Biochemist: The target is the bacterial small ribosomal subunit protein uS8, and the binder is a small helical protein.
Target sequence: MMTDPISDMLTRIRNGNLVYKEYVDVPYSKMKEEILKVLKEEKYIKDYECVTEDKRKLLRVYLLYLPGKRRVINEIKRISTPGRRIYVDKKNIPVVKEGYGIAVLTTSKGIMSNKKAKEIGIGGEVLFYIW
Starting binder sequence: NQEEVIEELAWKLHFISNLITYLINLFRDIKEKDGKMSEEDIKKALRAVKRIIELIKQIIEVLEENQ

The predicted pose of the binder on its target:
């Protein structure tokens, strides 16, 4: 049984990115799909889709590279984990790499970036940073 | 090819936009607090502006290579 499904997804993305894979697959969940939507909007991944293989529902994450085999994703840092949850209020929404990176949060209004959370003035649980 | 060039330019502009948003929020937060820029506030702003300049220089280079 997987103890941190979000960390599992982030690790597969990190490892795929390091070896320039076209895509990585992760077990489906709605939460993962919502996270991937934010990553696509923020230009960290190319796209994602839901696929079924051998009666399993998967999310296929298409990784993004710039010409010349340049990686878009430099680092992914898991912040809140099942064993230790990290929450911030609207006054303490994190800033990542002085605006170059983002944080992804779970809020009462959905999963969103730190930029969106600050815009609407809402806090939440900080899932991870990416830059 | 031209599609790859356009995609690279769009990518750099996206990250410039993120840095501009950061700067807007930084100065807004300073104004709401006490209106006084600390030495650390100035250093943060300078680092962000220098990143923007570097990305702009890269855009110029890409465009020049494709004229």
């Amino acid at each position: 049984m997987m103890t941190d499904p979000i960390s599992d997804m982030l690790t597969r993305i990190r490892n795929g990115n390091l070896v320039y894979k076209e895509y990585v697959d992760v077990p489906y969940s709605k939460m993962k799909e919502e996270i991937l939507k934010v990553l696509k909007e923020e230009k960290y991944i190319k796209d994602y889709e839901c696929v079924t293989e051998d009666k399993r529902k998967l999310l296929r994450v298409y990784l993004l590279y710039l010409p010349g085999k340049r990686r878009v994703i430099n680092e992914i840092k898991r912040i809140s984990t099942p064993g230790r949850r990290i929450y911030v209020d609207k006054k303490n929404i994190p800033v990542v790499k002085e605006g170059y990176g983002i944080a992804v949060l779970t809020t009462s209004k959905g999963i969103m970036s730190n930029k969106k959370a600050k815009e609407i003035g809402i806090g939440g649980e900080v899932l991870f940073y990416i830059w | 090819n031209q599609e790859e060039v356009i995609e690279e330019l769009a990518w750099k502009l996206h990250f410039i936009s993120n840095l501009i948003t950061y700067l807007i929020n930084l100065f807004r937060d300073i104004k709401e607090k006490d209106g006084k820029m600390s030495e650390e506030d100035i250093k943060k702003a300078l680092r962000a502006v220098k990143r923007i300049i570097e990305l702009i220089k890269q855009i110029i280079e890409v465009l020049e290579e494709n004229q």
Nothing here is measured: the structures are modelled, and each verdict on binding is computed from how a structure prediction model scored the interface.
The first round combines three mutations in the binder's helix 1: K12->D, H14->K and N18->T. Is this variant a weaker or stronger partner for the target?

Structural biologist: Weaker, it appears from the prediction, so the starting design remains the running best. In that design, binder K12 sits near the target's R70, two positive charges side by side. H14 hydrogen-bonds to the backbone of the target's E42 and lies against E42 and K43, while N18 hydrogen-bonds to K115. The variant's placement on the target is too uncertain to say what the new side chains touch. One possible reason is that aspartate at 12 removes a charge clash while something else costs more, but the three mutations can't be separated.

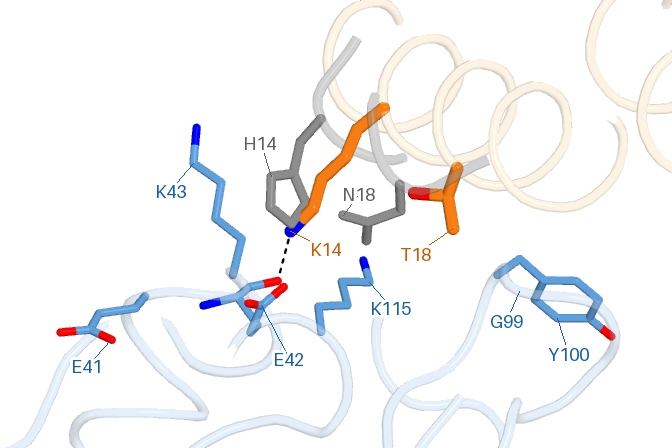
Close-up of H14->K and N18->T, with the old side chains in gray, the new ones in orange and the target's E41, E42, K43, G99, Y100 and K115 in blue. Each close-up shows one of several predicted models, with close polar atoms joined by dashes; the description keeps to bonds found in a majority of the models.

Biochemist: Next is a single mutation near the end of helix 1, D29->E. Is binding lost with it?

Structural biologist: Yes, predicted binding declines, and D29 stays. In the running best, D29 forms a salt bridge with the target's K118. Glutamate carries the same negative charge on a longer side chain, yet the model doesn't place this variant reliably, so its contacts can't be read. Since charge is unchanged, the difference in length is the likeliest culprit.

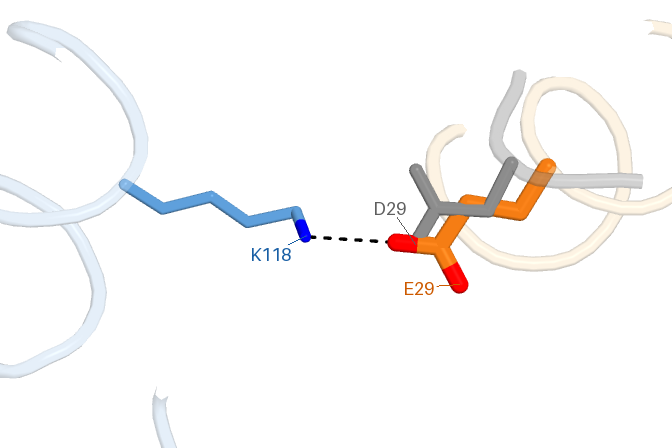
Close-up of D29->E beside the target's K118.

Biochemist: Moving to helix 2, the next round is L55->E alone. Should I expect it to leave binding to the target intact, or change it?

Structural biologist: Change it, for the better, and by a large predicted margin. E55 is carried forward. The old leucine only grazes the target's Y100, and the new glutamate has no lasting contact with the target at all. Elsewhere, binder R51 gains a hydrogen bond to Y100, while binder E40 ends up near the target's E98, a pairing of like charges. A charged side chain may simply suit a spot with so little contact better than a greasy one does, though the contacts don't account for so large a gain.

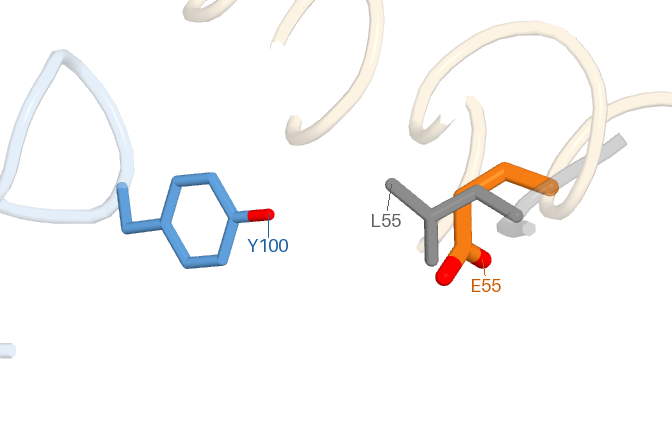
Close-up of L55->E near the target's Y100.

Biochemist: The following round changes three positions at once: W11->V and F15->K in helix 1, and R51->F in helix 2. Does this make the binder a weaker binder of the target?

Structural biologist: No, a stronger one by prediction, and all three mutations join the running best. W11 lies against the target's L66 and V72; V11 keeps L66 and swaps V72 for K43. F15 only stacks up against Y100, whereas K15 keeps that contact and adds hydrogen bonds to Y44 and to the backbone of Y100. At 51, arginine gives up its hydrogen bond to Y100, and phenylalanine keeps the contact with that ring. H14 also loses its hydrogen bond to the backbone of E42, and E40 is no longer near E98. The polar reach of K15 plausibly helps, but the gain belongs to the trio.

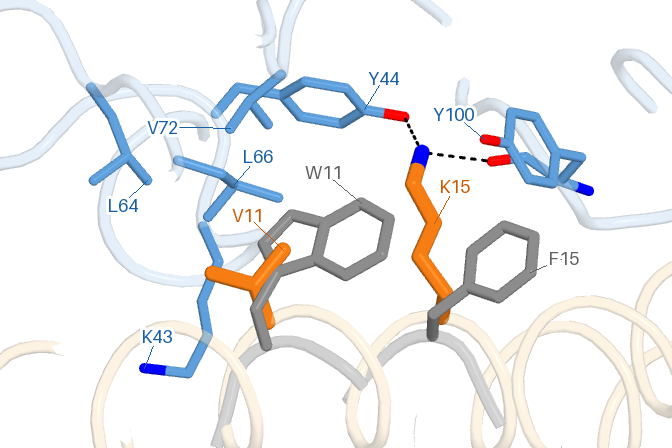
Close-up of W11->V and F15->K, with the target's K43, Y44, L64, L66, V72 and Y100.

Biochemist: Then L19->K on its own, in the middle of helix 1. Does it strengthen or weaken the complex with the target?

Structural biologist: It strengthens it, according to the prediction, and K19 is carried forward. Leucine 19 rests on the target's G99 and Y100. Lysine keeps both contacts and adds a hydrogen bond to the backbone of E98. The cost is small: V11 loses its touch on K43, and R47 no longer lies against E98, though its salt bridge there remains. A long side chain with a polar end probably suits this spot because it can cover the loop and hydrogen-bond too.

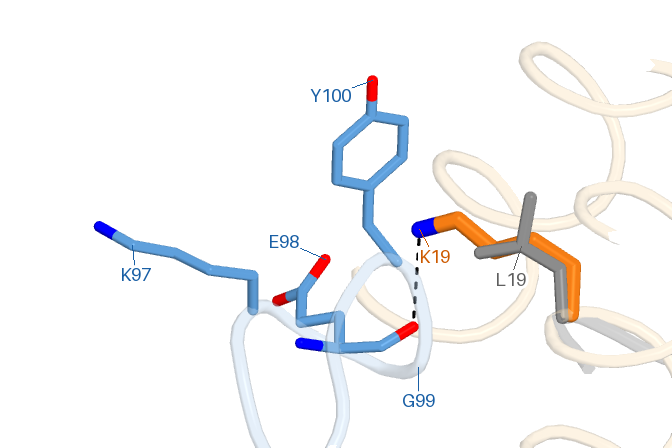
Close-up of L19->K, with the target's K97, E98, G99 and Y100.

Biochemist: Four helix 1 mutations come together next: V11->W, K12->Y, K19->S and N25->D. What's this set likely to do to binding?

Structural biologist: Likely diminish it, and severely; the running best is unchanged. Several new contacts look attractive. W11 reaches L66, V72 and the backbone of K43, Y12 touches L66 and hydrogen-bonds to R70, and D25 adds a salt bridge to its existing contact with K118. Against that, S19 loses the hydrogen bond to the backbone of E98 and has only a light touch on E98, G99 and Y100. Binder E7, N18 and T21 also lose contacts, with L64, E42 and K115 respectively. Serine is probably too short to do lysine's job at 19, but the round can't prove that this is the main fault.

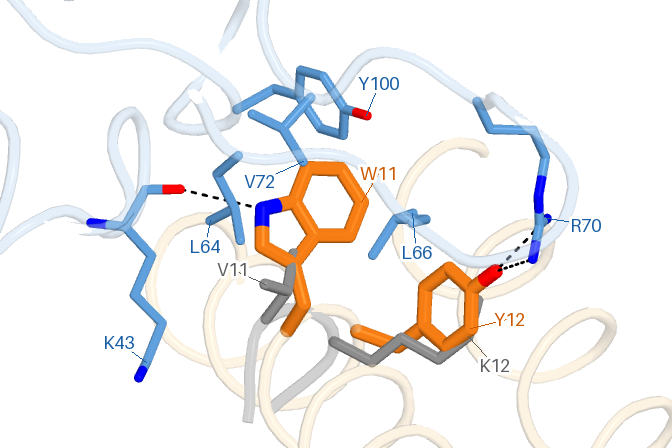
Close-up of V11->W and K12->Y, with the target's K43, L64, L66, R70, V72 and Y100.

Biochemist: Now F51->L by itself, in helix 2. Is this variant a weaker or stronger partner for the target?

Structural biologist: Much weaker, by prediction, so F51 stays. The phenylalanine lies against the target's Y100, and the leucine keeps no lasting contact with the target. Both side chains are hydrophobic, so the likely difference is the aromatic ring, which is larger and better matched to a tyrosine.

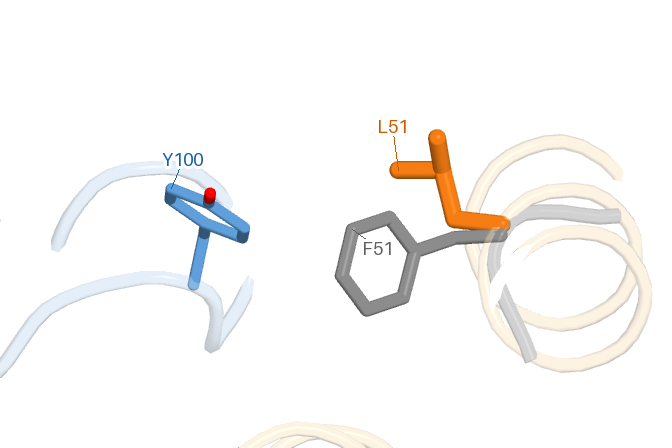
Close-up of F51->L beside the target's Y100.

Biochemist: Close by in helix 2 is A48->K, again alone. Is binding lost with it?

Structural biologist: Yes, the predicted loss is large, and A48 is retained. Alanine 48 has no steady contact with the target, so no interaction is being given up. The model also can't settle where the lysine variant sits. Lysine is far bulkier than alanine and charged, which may be hard to accommodate here, but the contacts themselves leave the result unexplained.

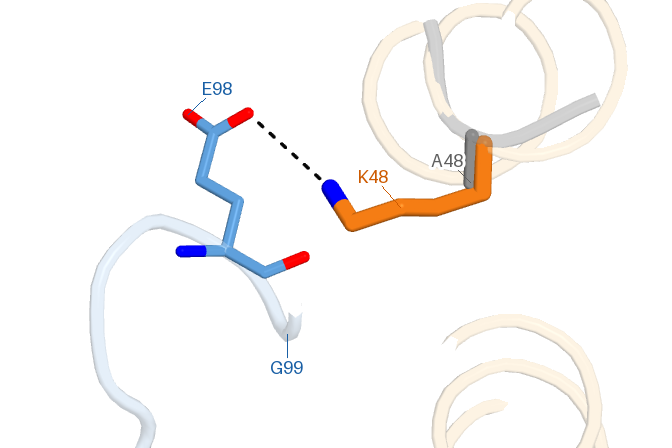
Close-up of A48->K, with the target's E98 and G99 nearby.

Biochemist: The next round combines E8->L and D29->P in helix 1 with R47->M in helix 2. Should I expect it to leave binding intact, or change it?

Structural biologist: Change it, much for the worse in the prediction, and none of the three is kept. E8 touches the target's P67 and forms a salt bridge with R70; L8 keeps only P67. D29 gives up its salt bridge with K118, and proline puts nothing in its place. R47 loses its salt bridge with E98, leaving methionine with a faint contact there. Losing three charge pairs at once is a reasonable explanation, though not a way to rank them.

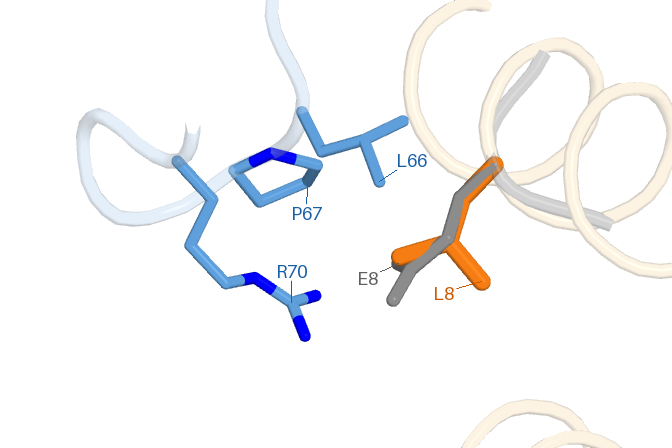
Close-up of E8->L, with the target's L66, P67 and R70.

Biochemist: Four mutations again: E8->D, K15->V and N18->S in helix 1, plus F51->M in helix 2. Does this make the design a weaker binder of the target?

Structural biologist: Yes, far weaker as modelled, and the running best holds. There, E8 pairs with R70 and touches P67. K15 hydrogen-bonds to Y44 and to the backbone of Y100 while lying along Y100. N18 hydrogen-bonds to E42 and K115, and F51 meets Y100. The variant has no dependable placement, so its own contacts are unknown. Valine can't supply the hydrogen bonds of K15, which may contribute, but four changes share the blame.

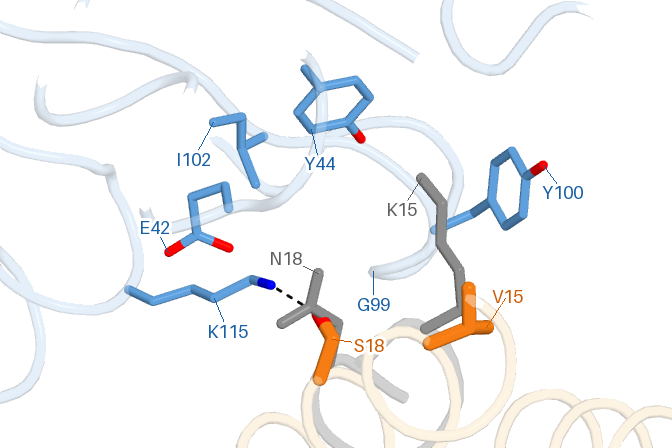
Close-up of N18->S and K15->V, with the target's E42, Y44, G99, Y100, I102 and K115.

Biochemist: Three more in helix 1: E8->T, Y22->I and N25->D. Does this set strengthen or weaken the complex?

Structural biologist: It weakens it, by a wide predicted margin, and all three are dropped. In the running best, E8 has its salt bridge to R70 and its contact with P67, Y22 covers V95, E98 and G99, and N25 rests on K118. Once more, the variant's position on the target is unclear. Threonine has no charge to offer R70, which is a likely part of the problem; how much the other two matter stays open.

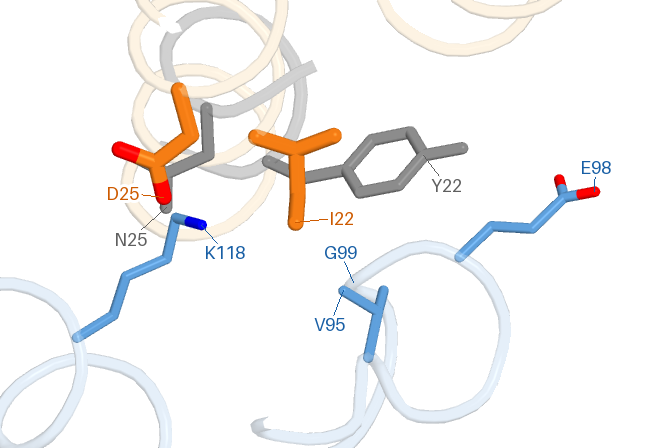
Close-up of Y22->I and N25->D, with the target's V95, E98, G99 and K118.

Biochemist: Next come E4->Q, A10->F and D29->P in helix 1, with F51->V in helix 2. What's this combination likely to do to binding?

Structural biologist: Likely diminish it, and heavily, so the running best stands. E4 and A10 begin with only slight contact, to P67 and K43 respectively. D29 has its salt bridge with K118, and F51 its contact with Y100. After the change, none of the four new residues holds a steady contact with the target. The loss of the K118 charge pair and the aromatic contact with Y100 probably matters most, as the other two positions had little to lose.

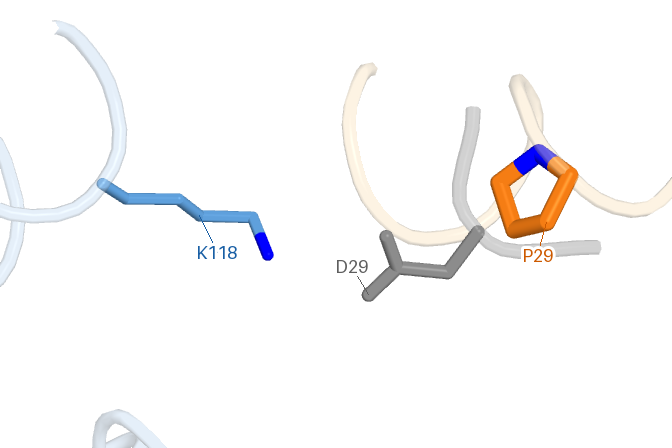
Close-up of D29->P beside the target's K118.

Biochemist: Position 10 returns alone, as A10->D. Is this variant a weaker or stronger partner for the target?

Structural biologist: Apparently neither; the prediction is about level, and A10 stays in the running best. Yet the contacts do change. Alanine only brushes the target's K43, while aspartate settles against it and forms a salt bridge. Perhaps the new charge pair is offset by the cost of pulling both charges away from water. A gained contact need not mean a predicted gain in binding.

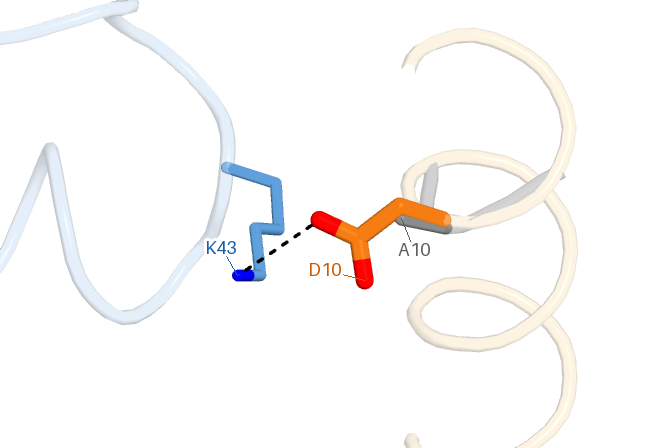
Close-up of A10->D beside the target's K43.

Biochemist: Then H14->E, K19->R and D29->W, all in helix 1. Is binding lost with these?

Structural biologist: Yes, it drops sharply in the prediction, and none is carried forward. H14 hydrogen-bonds to E42 and touches K43, K19 hydrogen-bonds to the backbone of E98 and lies over G99 and Y100, and D29 pairs with K118. The model gives no trustworthy placement for the variant. Glutamate at 14 would bring a negative charge towards the target's acidic E42, and tryptophan can't replace the charge at 29. Either could hurt. Arginine at 19 keeps the positive charge, so its share is especially unclear.

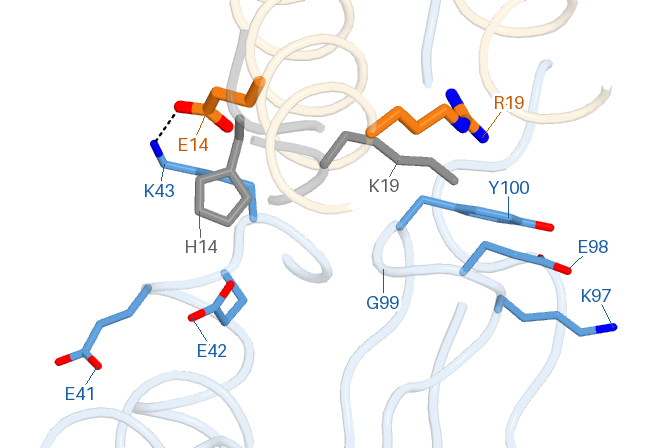
Close-up of K19->R and H14->E, with the target's E41, E42, K43, K97, E98, G99 and Y100.

Biochemist: Y22->W is tested alone next, still in helix 1. Should I expect it to leave binding intact, or change it?

Structural biologist: Change it, for the worse, by prediction, so Y22 remains. Tyrosine and tryptophan touch the same three target residues, V95, E98 and G99. The visible difference is next door, where K19 loses its contact with Y100. The bulkier tryptophan may disturb its surroundings, but the contacts offer only a partial explanation.

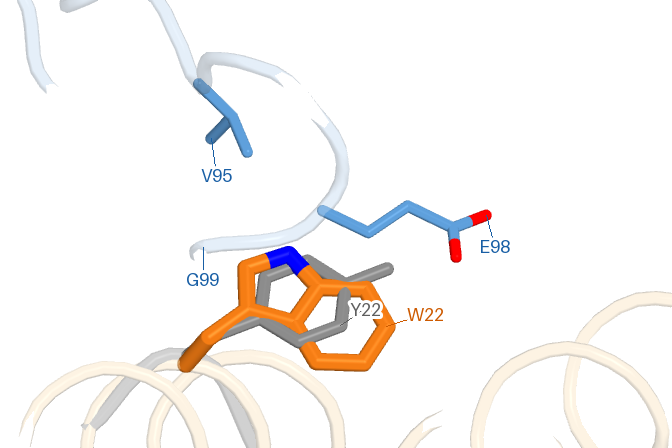
Close-up of Y22->W, with the target's V95, E98 and G99.

Biochemist: Four mutations near the start of the binder follow: N1->S in the leading loop, and E7->D, A10->Q and H14->K in helix 1. Does this make it a weaker binder of the target?

Structural biologist: No, a stronger one in the prediction, and all four enter the running best. Position 1 has no steady contact before or after. D7 keeps E7's contact with L64 and gains a salt bridge with K46, which binder E3 now reaches as well. Q10 lies against K43, where alanine only brushed it. K14 trades histidine's hydrogen bond to E42 for one to the backbone of E41 and still touches E42 and K43, despite having the like-charged K115 nearby. V11 also regains V72. The new acid-lysine pairs around K46 may help, but credit belongs to the set. H14->K also appears in the losing first round, so its value may depend on its companions.

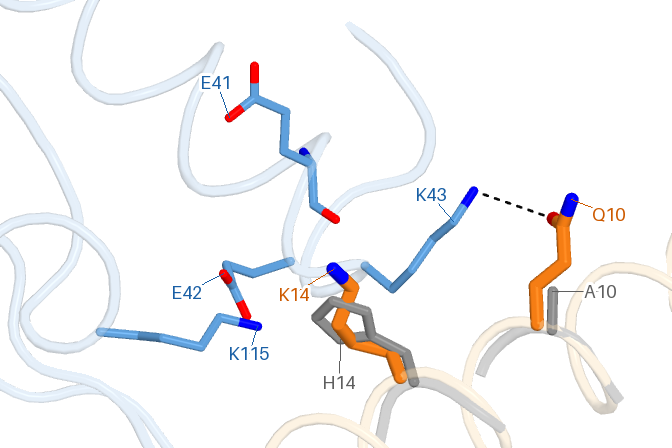
Close-up of H14->K and A10->Q, with the target's E41, E42, K43 and K115.

Biochemist: Now E8->Y, V11->T and K15->R in helix 1, with F51->R in helix 2. Does this strengthen or weaken the complex?

Structural biologist: It weakens it, and the predicted drop is large; the running best is unchanged. Y8 keeps P67 but loses the salt bridge with R70. T11 holds on to L66 and loses V72. R15 still touches Y100 and now Y44, but its hydrogen bond goes to the backbone of E42 instead of to Y44 and the backbone of Y100. R51 has only a slight touch on Y100, and D7 loses its salt bridge with K46. Swapping hydrophobic or aromatic groups for polar ones at 11 and 51 probably hurts, though no single change can be blamed.

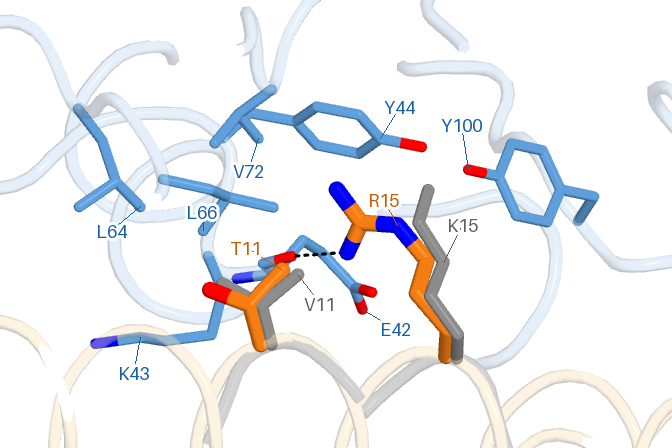
Close-up of K15->R and V11->T, with the target's E42, K43, Y44, L64, L66, V72 and Y100.

Biochemist: The next set is K12->R in helix 1 with I60->K and E61->K towards the end of helix 2. What's it likely to do to binding?

Structural biologist: Likely nothing: the prediction is about even, and the running best keeps its own residues. Both K12 and R12 sit near the target's R70, like charge beside like charge. Positions 60 and 61 have no steady contact with the target in either version. With charge preserved at 12 and no contact at the other two, a flat result is plausible.

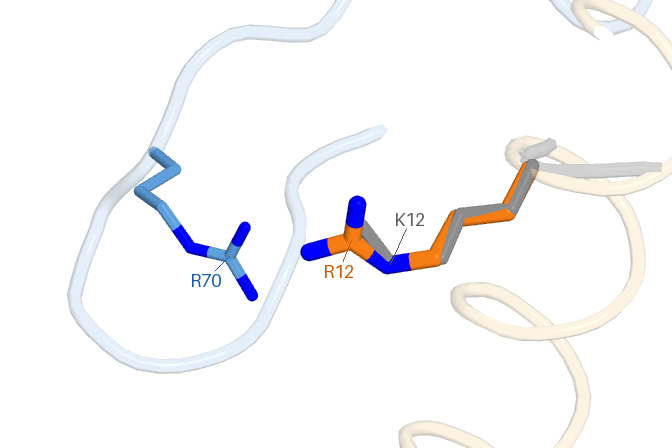
Close-up of K12->R near the target's R70.

Biochemist: And Q10->L, K19->I and T21->D, all in helix 1. Is this variant a weaker or stronger partner for the target?

Structural biologist: Far weaker, the prediction says, so none is kept. L10 has only a glancing contact with K43. I19 still covers G99 and Y100 but loses the hydrogen bond to the backbone of E98. D21 keeps T21's contact with K115 and adds a salt bridge, while E8 gains L66 and R47 gains a further contact with E98. Near the start of the helix, however, E3 and D7 lose their salt bridges with K46, and D7 also leaves L64. Isoleucine's lack of a polar end is one likely weakness, but the mutations aren't separated.

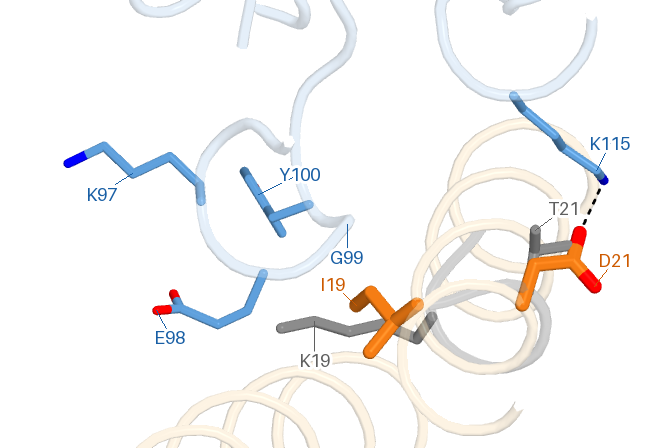
Close-up of K19->I and T21->D, with the target's K97, E98, G99, Y100 and K115.

Biochemist: Which design stands as the overall best, and how does it compare with the start?

Structural biologist: It is the design formed when N1->S, E7->D, A10->Q and H14->K joined L55->E, W11->V, F15->K, R51->F and L19->K. It is predicted to bind far better than the start, with a confidently modelled interface, though whether it truly binds is unknown.
Final binder sequence: SQEEVIDELQVKLKKISNKITYLINLFRDIKEKDGKMSEEDIKKALRAVKFIIEEIKQIIEVLEENQ

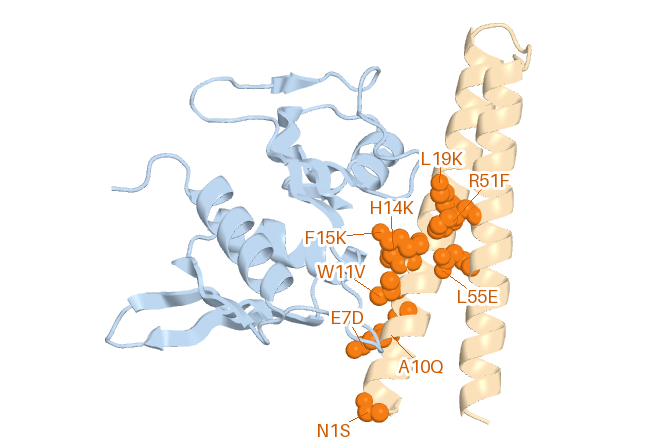
The whole final complex, with the target in pale blue, the binder in pale orange and the side chains that differ from the start as orange spheres.

Biochemist: So what does this target want from a binder?

Structural biologist: The predictions favor a helix 1 that carries most of the interface, with helix 2 adding a few contacts around E98 and Y100. The clearest lessons come from mutations tested alone. Position 19 favors lysine over leucine, covering the G99-Y100 loop while hydrogen-bonding to the backbone of E98. Position 51 favors phenylalanine over leucine against Y100. Position 22 favors tyrosine over tryptophan, position 29 aspartate over glutamate opposite K118, and position 48 a small alanine over lysine. Position 55 favors glutamate over leucine, even without a lasting contact.

Other preferences are less certain, because the evidence comes from combinations. An acid at 8 suits R70, and glutamate is the version that survives. Acids at 3 and 7 can pair with K46, and arginine at 47 pairs with E98. A modest hydrophobic residue at 11 fits L66 and V72, lysine at 15 serves Y44 and Y100, and asparagine at 18 bridges E42 and K115. Lysine at 14 works in the final set but not in the first round. Positions 10 and 12 look more tolerant: aspartate matches alanine at 10, and the set with arginine at 12 comes out level.

What to avoid is giving up charge pairs with R70, K118 or E98, or the aromatic contact with Y100. It's also unwise to count contacts as proof of improvement. The salt bridge from A10->D brings no predicted gain, and those from N25->D and T21->D appear in variants predicted to be far weaker.